# Reshaping an antibody interface against a DUF2624 protein

The target was a DUF2624 domain-containing protein from Eubacterium.

Target sequence: MENNIDDILKDKAFDCMDDKNKQELKELCIKMQGKSVEEALPFLMSYSGRLKNSKCTKSEKQAIIKILLSQLNDNERKQIMKFLKIMGM

Starting antibody Fv, numbered sequentially along each chain: VH: QVQLQQSGSEMARPGASVKLPCKASGDFLTYSGIHWVKQRHGHGPEWIGNIIPKVLLTNYAEKFKNKVTLTVDRSSRTVYMHLSRLTSEDSAVYYCTRRDFPRIKDYWGQGTSLTVSS VL: DILMTQTPLSLPVSLGDQASISCRSSQNLDNSNGIPSLEWYLQRPGQSPKLLIYKVSNRASGVPDRFSGSGSGTDFTLKISRVEAEDLGIYYCFQRSRTPSTFGGGTKLEIK

Modelled complex:
């Protein structure tokens, strides 16, 4: 699982992120693993706020958020995706 | 310390609607959800659904999605569970509960006993 | 819906005994991304349920270490190493790994 995220982050889609930001994303992925909606939302909302000030494009930010959500079980991911669409994220 | 206050008993007729309160003390607008559980006499509990007051995100068990609506009144720090089109099968004790994070601790209301009878 | 079957339905014990309660789910509860969201509750007479164990084996805050949980897949166990009077009541397992979340039917822990 950790090796998979390292390989994913080498993709050109994540070139907007420096090594520090990529390491931060990896650490957050670990924290998100198997979390409930209530546990995951604080981390996700905080990280989304920091991404707002990044140089990443909207599609790149969405790809980053998808990686975080992939750490959750299907039920939790679907609930958060619904919430994010309502918020225009 | 009491965290969630519920009404003790509620009476209703078949076909009516009822609104059951769950009033939180302390922090209310948080990412901790208010969950509701139904327990009929002589039966195990059933999870109904939840609402997260900070973001108004709701989730319902399919069985209850056309029976139950959860709402928030921020000024009174109260979540309301609205039950519609009541039948005798809705007679039960209804609990609200909240889980605090990261150190897992649950708080439960004392339960509201709803009786639906003609 | 996932059926949660508890055994036994009633468990008579003497104070100080070890007690063991089984919960079996109708479907595998393993998560691809983590530990199953399998929980245990105690409901004492006239009281609301109290969380004892979450994610199979983690004790909730304030729960004594005589309570332990284990299991995976479809088979889960709650053990009480030395039963005390305050442990009497009805125990429920609960899964929130699959929608809708479901409780078991209960196991009554009572004095012989």
């Amino acid at each position: 699982m950790e090796n998979n995220i390292d390989d994913i982050l080498k993709d050109k889609a994540f070139d907007c992120m420096d090594d520090k930001n990529k390491q931060e994303l990896k650490e957050l992925c670990i924290k998100m693993q198997g979390k409930s909606v209530e546990e995951a939302l604080p981390f996700l909302m905080s990280y989304s706020g920091r991404l707002k000030n990044s140089k990443c494009t909207k599609s790149e930010k969405q790809a980053i958020i998808k990686i975080l959500l992939s750490q959750l079980n299907d039920n939790e991911r679907k609930q958060i995706m619904k919430f994010l669409k309502i918020m225009g994220m | 310390q009491v965290q969630l206050q519920q009404s003790g008993s509620e009476m209703a007729r078949p076909g009516a609607s009822v609104k059951l309160p769950c009033k939180a003390s302390g922090d209310f607008l948080t990412y901790s959800g208010i969950h509701w559980v139904k327990q009929r006499h002589g039966h195990g509990p059933e999870w109904i659904g939840n609402i997260i007051p900070k973001v108004l995100l709701t989730n319902y068990a399919e069985k209850f999605k056309n029976k139950v609506t959860l709402t928030v009144d921020r000024s009174s720090r109260t979540v309301y569970m609205h039950l519609s089109r009541l039948t005798s099968e809705d007679s039960a004790v209804y609990y609200c509960t909240r889980r605090d994070f990261p150190r897992i601790k649950d708080y439960w209301g004392q339960g509201t006993s709803l009786t639906v009878s003609s | 819906d996932i059926l949660m079957t508890q055994t036994p339905l009633s468990l008579p014990v003497s104070l100080g005994d070890q007690a063991s309660i089984s919960c079996r789910s109708s479907q595998n509860l393993d998560n691809s991304n983590g530990i199953p969201s399998l929980e245990w509750y105690l409901q004492r007479p006239g009281q609301s349920p109290k969380l004892l164990i979450y994610k199979v084996s983690n004790r909730a805050s304030g729960v004594p270490d005589r309570f332990s949980g284990s299991g995976s897949g479809t088979d889960f166990t709650l053990k009480i190493s030395r039963v005390e009077a305050e442990d009497l009541g009805i125990y429920y397992c609960f899964q929130r790994s699959r929608t809708p979340s479901t409780f078991g039917g209960g196991t009554k822990l009572e004095i012989k």

All structures and binding outcomes here were computed, not measured.

## Around target Glu38 and Leu41

The first round changed heavy Ile52 to Val and light Ser32 to Gly. In the starting template, the isoleucine rested against target Glu38 and the serine grazed target Asn73. The predicted effect was a looser hold. The valine lay against target Leu41 instead, and light Lys55 gained a salt bridge to target Glu39, but light Asn31 left target Asn73 and light Asn33 lost its hydrogen bond to the target Gln71 backbone. Those losses may have outweighed the gain, and the template stayed.

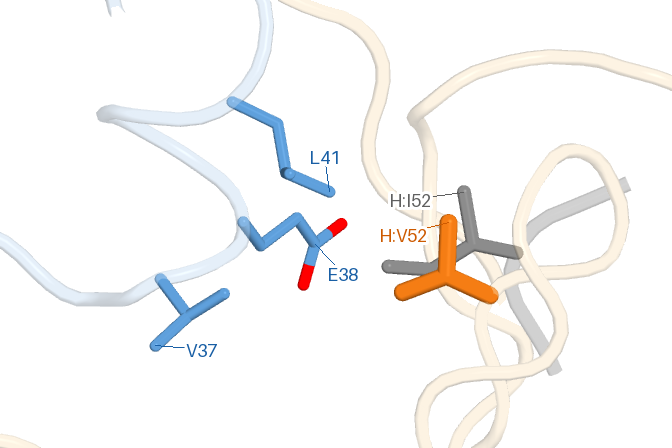
Heavy Ile52 to Val beside target Val37, Glu38 and Leu41, with the old side chain gray, the new one orange and target residues blue. In every panel, a dashed line is a polar contact in that particular model; a bond that most other predictions lack is treated as absent in the text.

Next came heavy Tyr31 to Pro and heavy Ile104 to Asp. The tyrosine covered target Leu41, Pro42 and Met45, while the isoleucine had no lasting target contact. In short, the prediction was far worse. No reliable pose emerged, though removing an aromatic ring from a hydrophobic patch was a plausible cause.

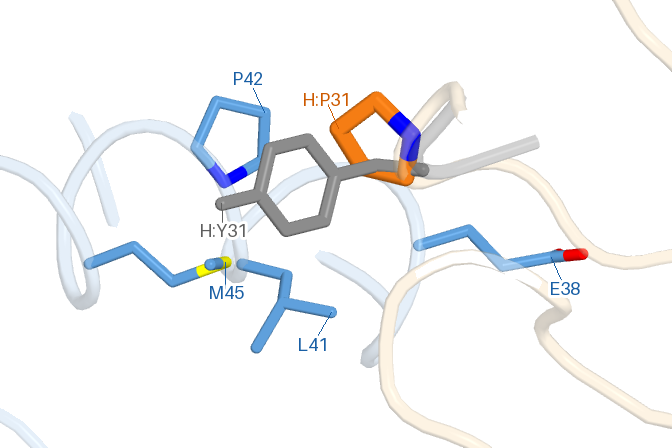
Heavy Tyr31 to Pro, with target Glu38, Leu41, Pro42 and Met45.

Heavy Gly33 to Asn was paired with light Asn31 to Lys. The glycine backbone hydrogen-bonded to target Glu38, and the original asparagine leaned on target Asn73. With these changes included, the binder was expected to fall far short of the template. It could not be placed with confidence; a side chain at heavy position 33 may have crowded the glutamate.

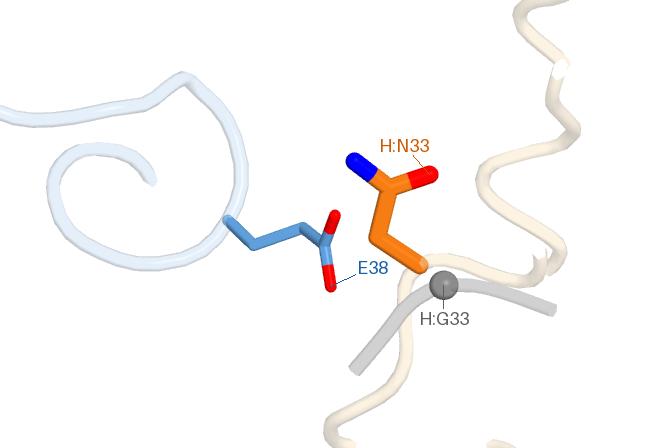
Heavy Gly33 to Asn, overlaid on the template's pose near target Glu38.

## The CDR3 loops

Heavy Ile104 to Val and light Arg96 to Tyr altered, respectively, a residue with no stable target contact and one that skimmed target Glu76. They probably left binding about as tight as before, according to the prediction. The new residues were just as peripheral, which may explain the tolerance, although heavy Phe101 lost contact with target Glu38 and light Asn33 lost its bond to target Gln71. Neither change was kept.

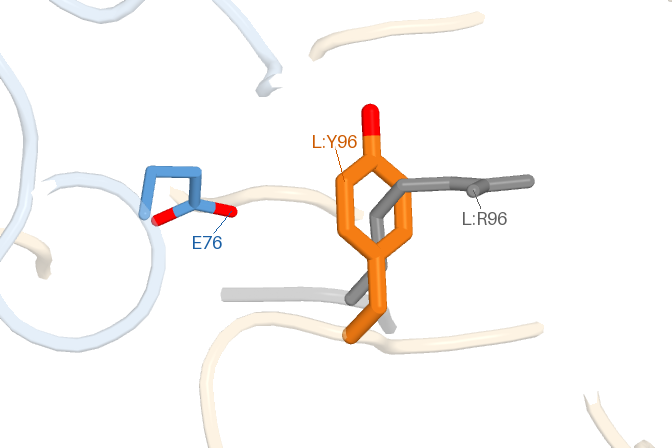
Light Arg96 to Tyr, with target Glu76.

## The hydrophobic surface from target Leu41 to Phe83

Heavy Val55 to Phe and heavy Leu57 to Ile replaced two residues that sat against target Phe83. Predicted binding moved downward. Both kept that contact, with the new phenylalanine also reaching target Leu41 and the isoleucine target Gln79. However, light Asn31 lost target Asn73, and light Asn33 its bond to target Gln71. Reshaping one side of the interface may have unsettled the other.

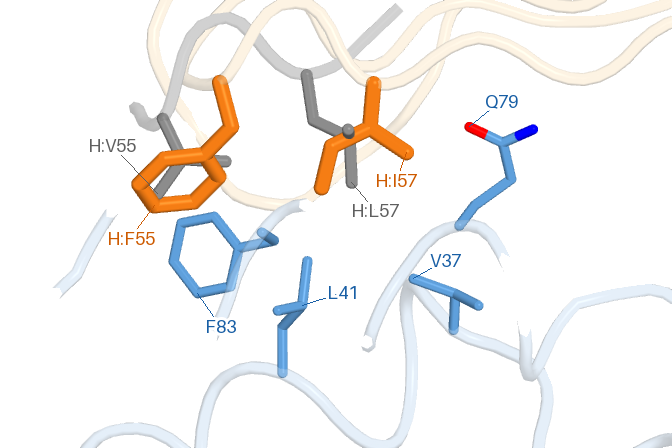
Heavy Leu57 to Ile and Val55 to Phe, with target Val37, Leu41, Gln79 and Phe83.

Another round made heavy Tyr31 to Val, over target Leu41, Pro42 and Met45, and heavy Arg99 to Ile, where the arginine brushed target Glu38. The modelled hold was far looser. With no dependable pose, the reason remained a guess: valine may have been too small to cover the patch.

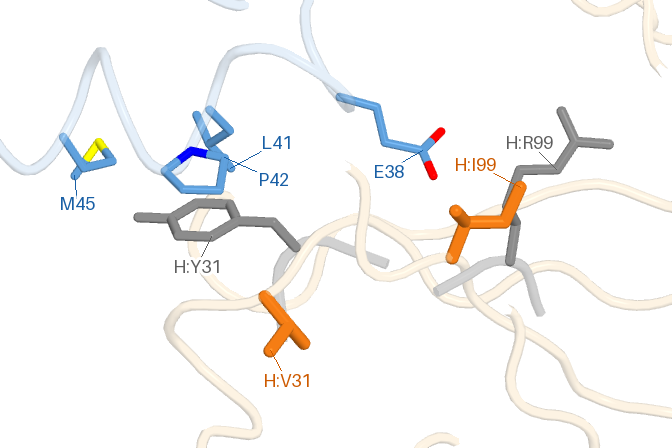
Heavy Tyr31 to Val and Arg99 to Ile, with target Glu38, Leu41, Pro42 and Met45.

Heavy Tyr31 to Trp and heavy Val55 to Leu enlarged the residues on that patch and on target Phe83. The computed verdict was much worse. Tryptophan kept the tyrosine's partners, and leucine added target Leu41. The heavy Thr58 backbone bonded to target Gln79 and light Lys55 paired with target Glu39, while light Asn31 left target Asn73. These contacts did not explain so large a drop.

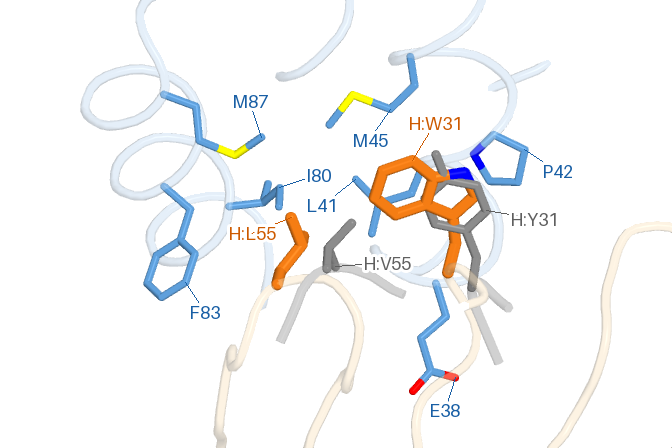
Heavy Tyr31 to Trp and Val55 to Leu, with target residues including Leu41, Pro42, Met45 and Phe83.

Heavy Tyr31 to Asn and heavy Leu57 to Ser again replaced residues lying on the target's Leu41 patch and Phe83. Carrying both, the binder was predicted to trail the template by a wide margin. It found no convincing pose, perhaps because small polar groups cover hydrophobic surfaces poorly. The starting design remained the template.

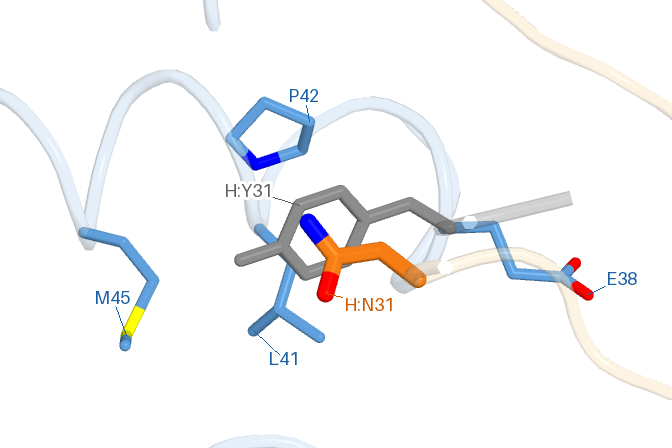
Heavy Tyr31 to Asn, with target Glu38, Leu41, Pro42 and Met45.

## Around target Asn73 and Glu76

Heavy Ser32 to Arg came with light Asn31 to Arg. The serine had only a glancing contact with target Glu38, and the asparagine rested on target Asn73. The pair probably tightened binding, by the prediction, and this design became the template. Light Arg31 kept target Asn73 and added a salt bridge to target Glu76, while heavy Arg32 still only grazed target Glu38. The new charge pair was a likely contributor, though neither change was tested alone.

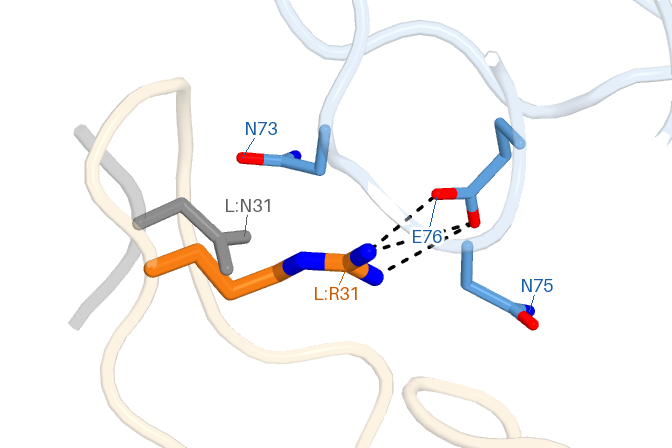
Light Asn31 to Arg, with target Asn73, Asn75 and Glu76.

Heavy Val55 to Ala and light Arg31 to Gln followed, at residues touching target Phe83 and target Asn73 and Glu76, respectively. Computed binding went sharply downward. Alanine still met target Phe83, and glutamine kept target Asn73 but traded the salt bridge for a hydrogen bond to the target Asp74 backbone. Light Asn33 also settled against target Gln71. Lost charge, reduced hydrophobic bulk or both could have been responsible.

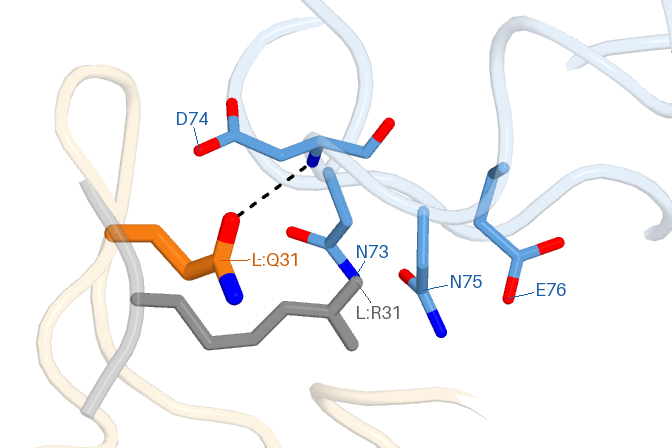
Light Arg31 to Gln, with target Asn73, Asp74, Asn75 and Glu76.

Heavy Asn59 to Ala and light Arg31 to Leu replaced the hydrogen-bond partner of target Gln79 and the salt-bridge partner of target Glu76. The effect on the predicted hold was to loosen it. Alanine made no lasting contact and leucine kept only target Asn73, suggesting that nothing made up for the lost polar links. The template kept both its new arginines.

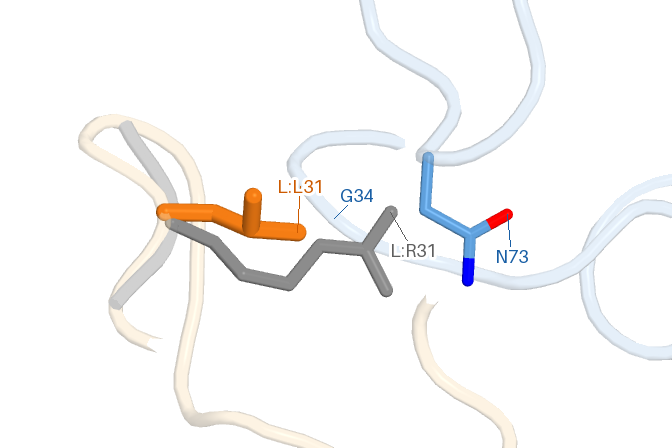
Light Arg31 to Leu near target Gly34 and Asn73, with the template overlaid on the new pose.

## Across the target's helices

Heavy Tyr31 to Lys was combined with light Thr99 to Ile. The tyrosine lay on its usual patch, and the threonine hydrogen-bonded to target Asn75. Put briefly, the prediction was far worse. No trustworthy pose was available, but a charge on the hydrophobic patch and the missing threonine hydroxyl were both possible causes.

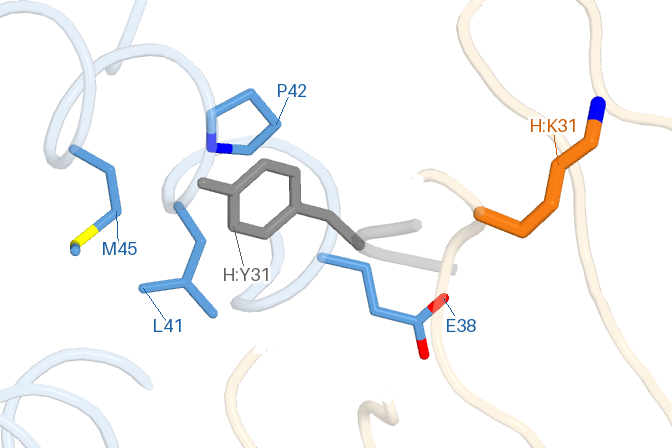
Heavy Tyr31 to Lys, overlaid on the template's pose near target Glu38, Leu41, Pro42 and Met45.

Heavy Leu57 to Met accompanied light Arg31 to Leu. The old leucine touched target Phe83, and the arginine engaged target Asn73 and Glu76. With this pair included, the binder was predicted to outbind the template, and so replaced it. Methionine nestled among target Val37, Gln79, Ile80 and Phe83, while light Leu31 kept target Asn73 without the salt bridge. Because the same leucine had appeared in a weaker design, the long, flexible methionine seemed the likelier source of the gain, although no variant isolated it.

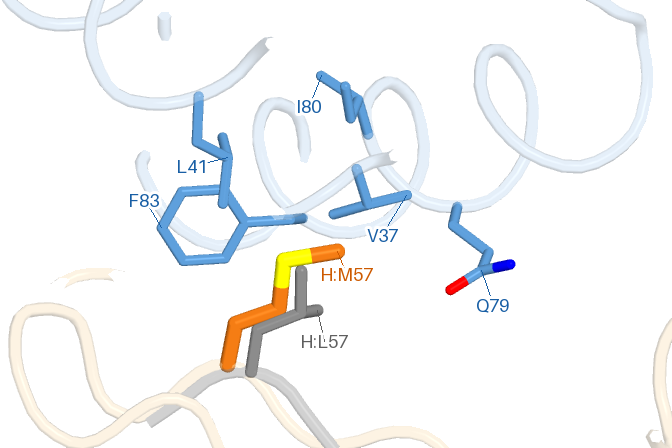
Heavy Leu57 to Met, with target Val37, Leu41, Gln79, Ile80 and Phe83.

On this template, heavy Tyr31 to Asn was tried with light Ser32 to Arg. The tyrosine still covered target Leu41, Pro42 and Met45, and the serine skimmed target Asn73. The changes were expected to leave binding much weaker. The pose was again uncertain, and loss of the ring was the recurring suspect.

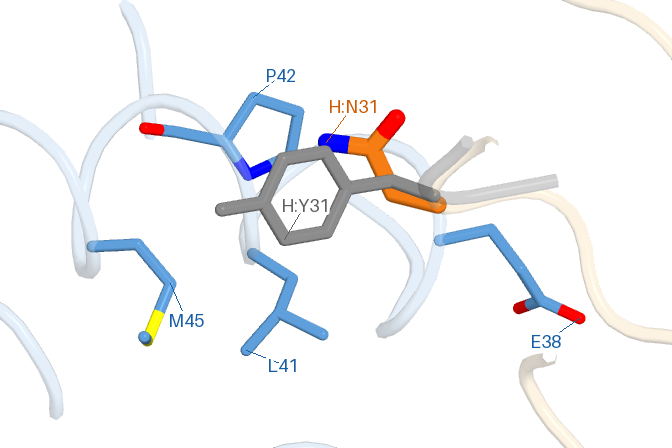
Heavy Tyr31 to Asn beside target Glu38, Leu41, Pro42 and Met45.

Heavy Asn59 to Ser and light Thr99 to Leu replaced residues that hydrogen-bonded to target Gln79 and Asn75, respectively. The direction of predicted binding was downward, and the template stood. Serine scarcely reached target Gln79, leucine lay against that residue instead of bonding to target Asn75, and heavy Met57 lost target Ile80. The new packing apparently could not replace the hydrogen bonds.

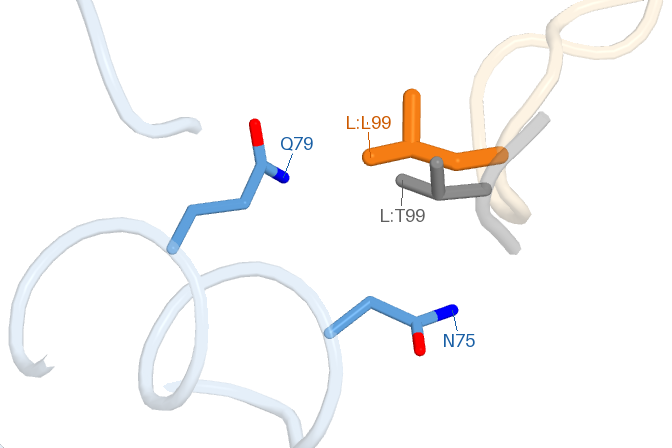
Light Thr99 to Leu, with target Asn75 and Gln79.

## The whole interface

The best design carried heavy Ser32 to Arg, heavy Leu57 to Met and light Asn31 to Leu, the last by way of arginine. It had a confidently modelled interface and was predicted to bind better than the start.

Final sequence: VH: QVQLQQSGSEMARPGASVKLPCKASGDFLTYRGIHWVKQRHGHGPEWIGNIIPKVLMTNYAEKFKNKVTLTVDRSSRTVYMHLSRLTSEDSAVYYCTRRDFPRIKDYWGQGTSLTVSS VL: DILMTQTPLSLPVSLGDQASISCRSSQNLDLSNGIPSLEWYLQRPGQSPKLLIYKVSNRASGVPDRFSGSGSGTDFTLKISRVEAEDLGIYYCFQRSRTPSTFGGGTKLEIK

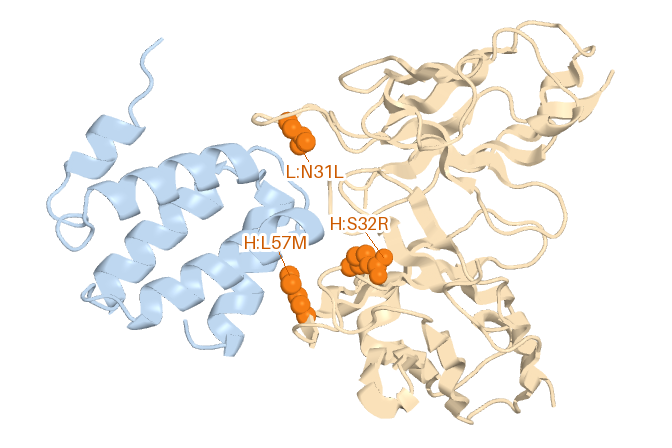
The final complex, with the target pale blue, the binder pale orange and side chains that differ from the start as orange spheres.

The predictions favored tyrosine at heavy position 31, over target Leu41, Pro42 and Met45. Every design that replaced it fared far worse, even with tryptophan, although each carried a second change. Near target Phe83, they favored a modest valine at heavy 55 and a flexible, hydrophobic methionine at heavy 57. Light 31, against target Asn73, could be arginine or leucine given suitable accompanying changes, so its salt bridge appeared optional.

The favored design also held target Glu38 through the heavy Gly33 backbone, heavy His35 and the ring of heavy Phe101. Small polar residues supplied further hydrogen bonds: heavy Asn59 to target Gln79, light Asn33 to target Gln71 and Asn73, and light Ser97 and Thr99 to target Asn75. The predictions argued against adding a side chain at heavy 33, placing polar groups on the hydrophobic patches, or giving up these hydrogen bonds for extra packing.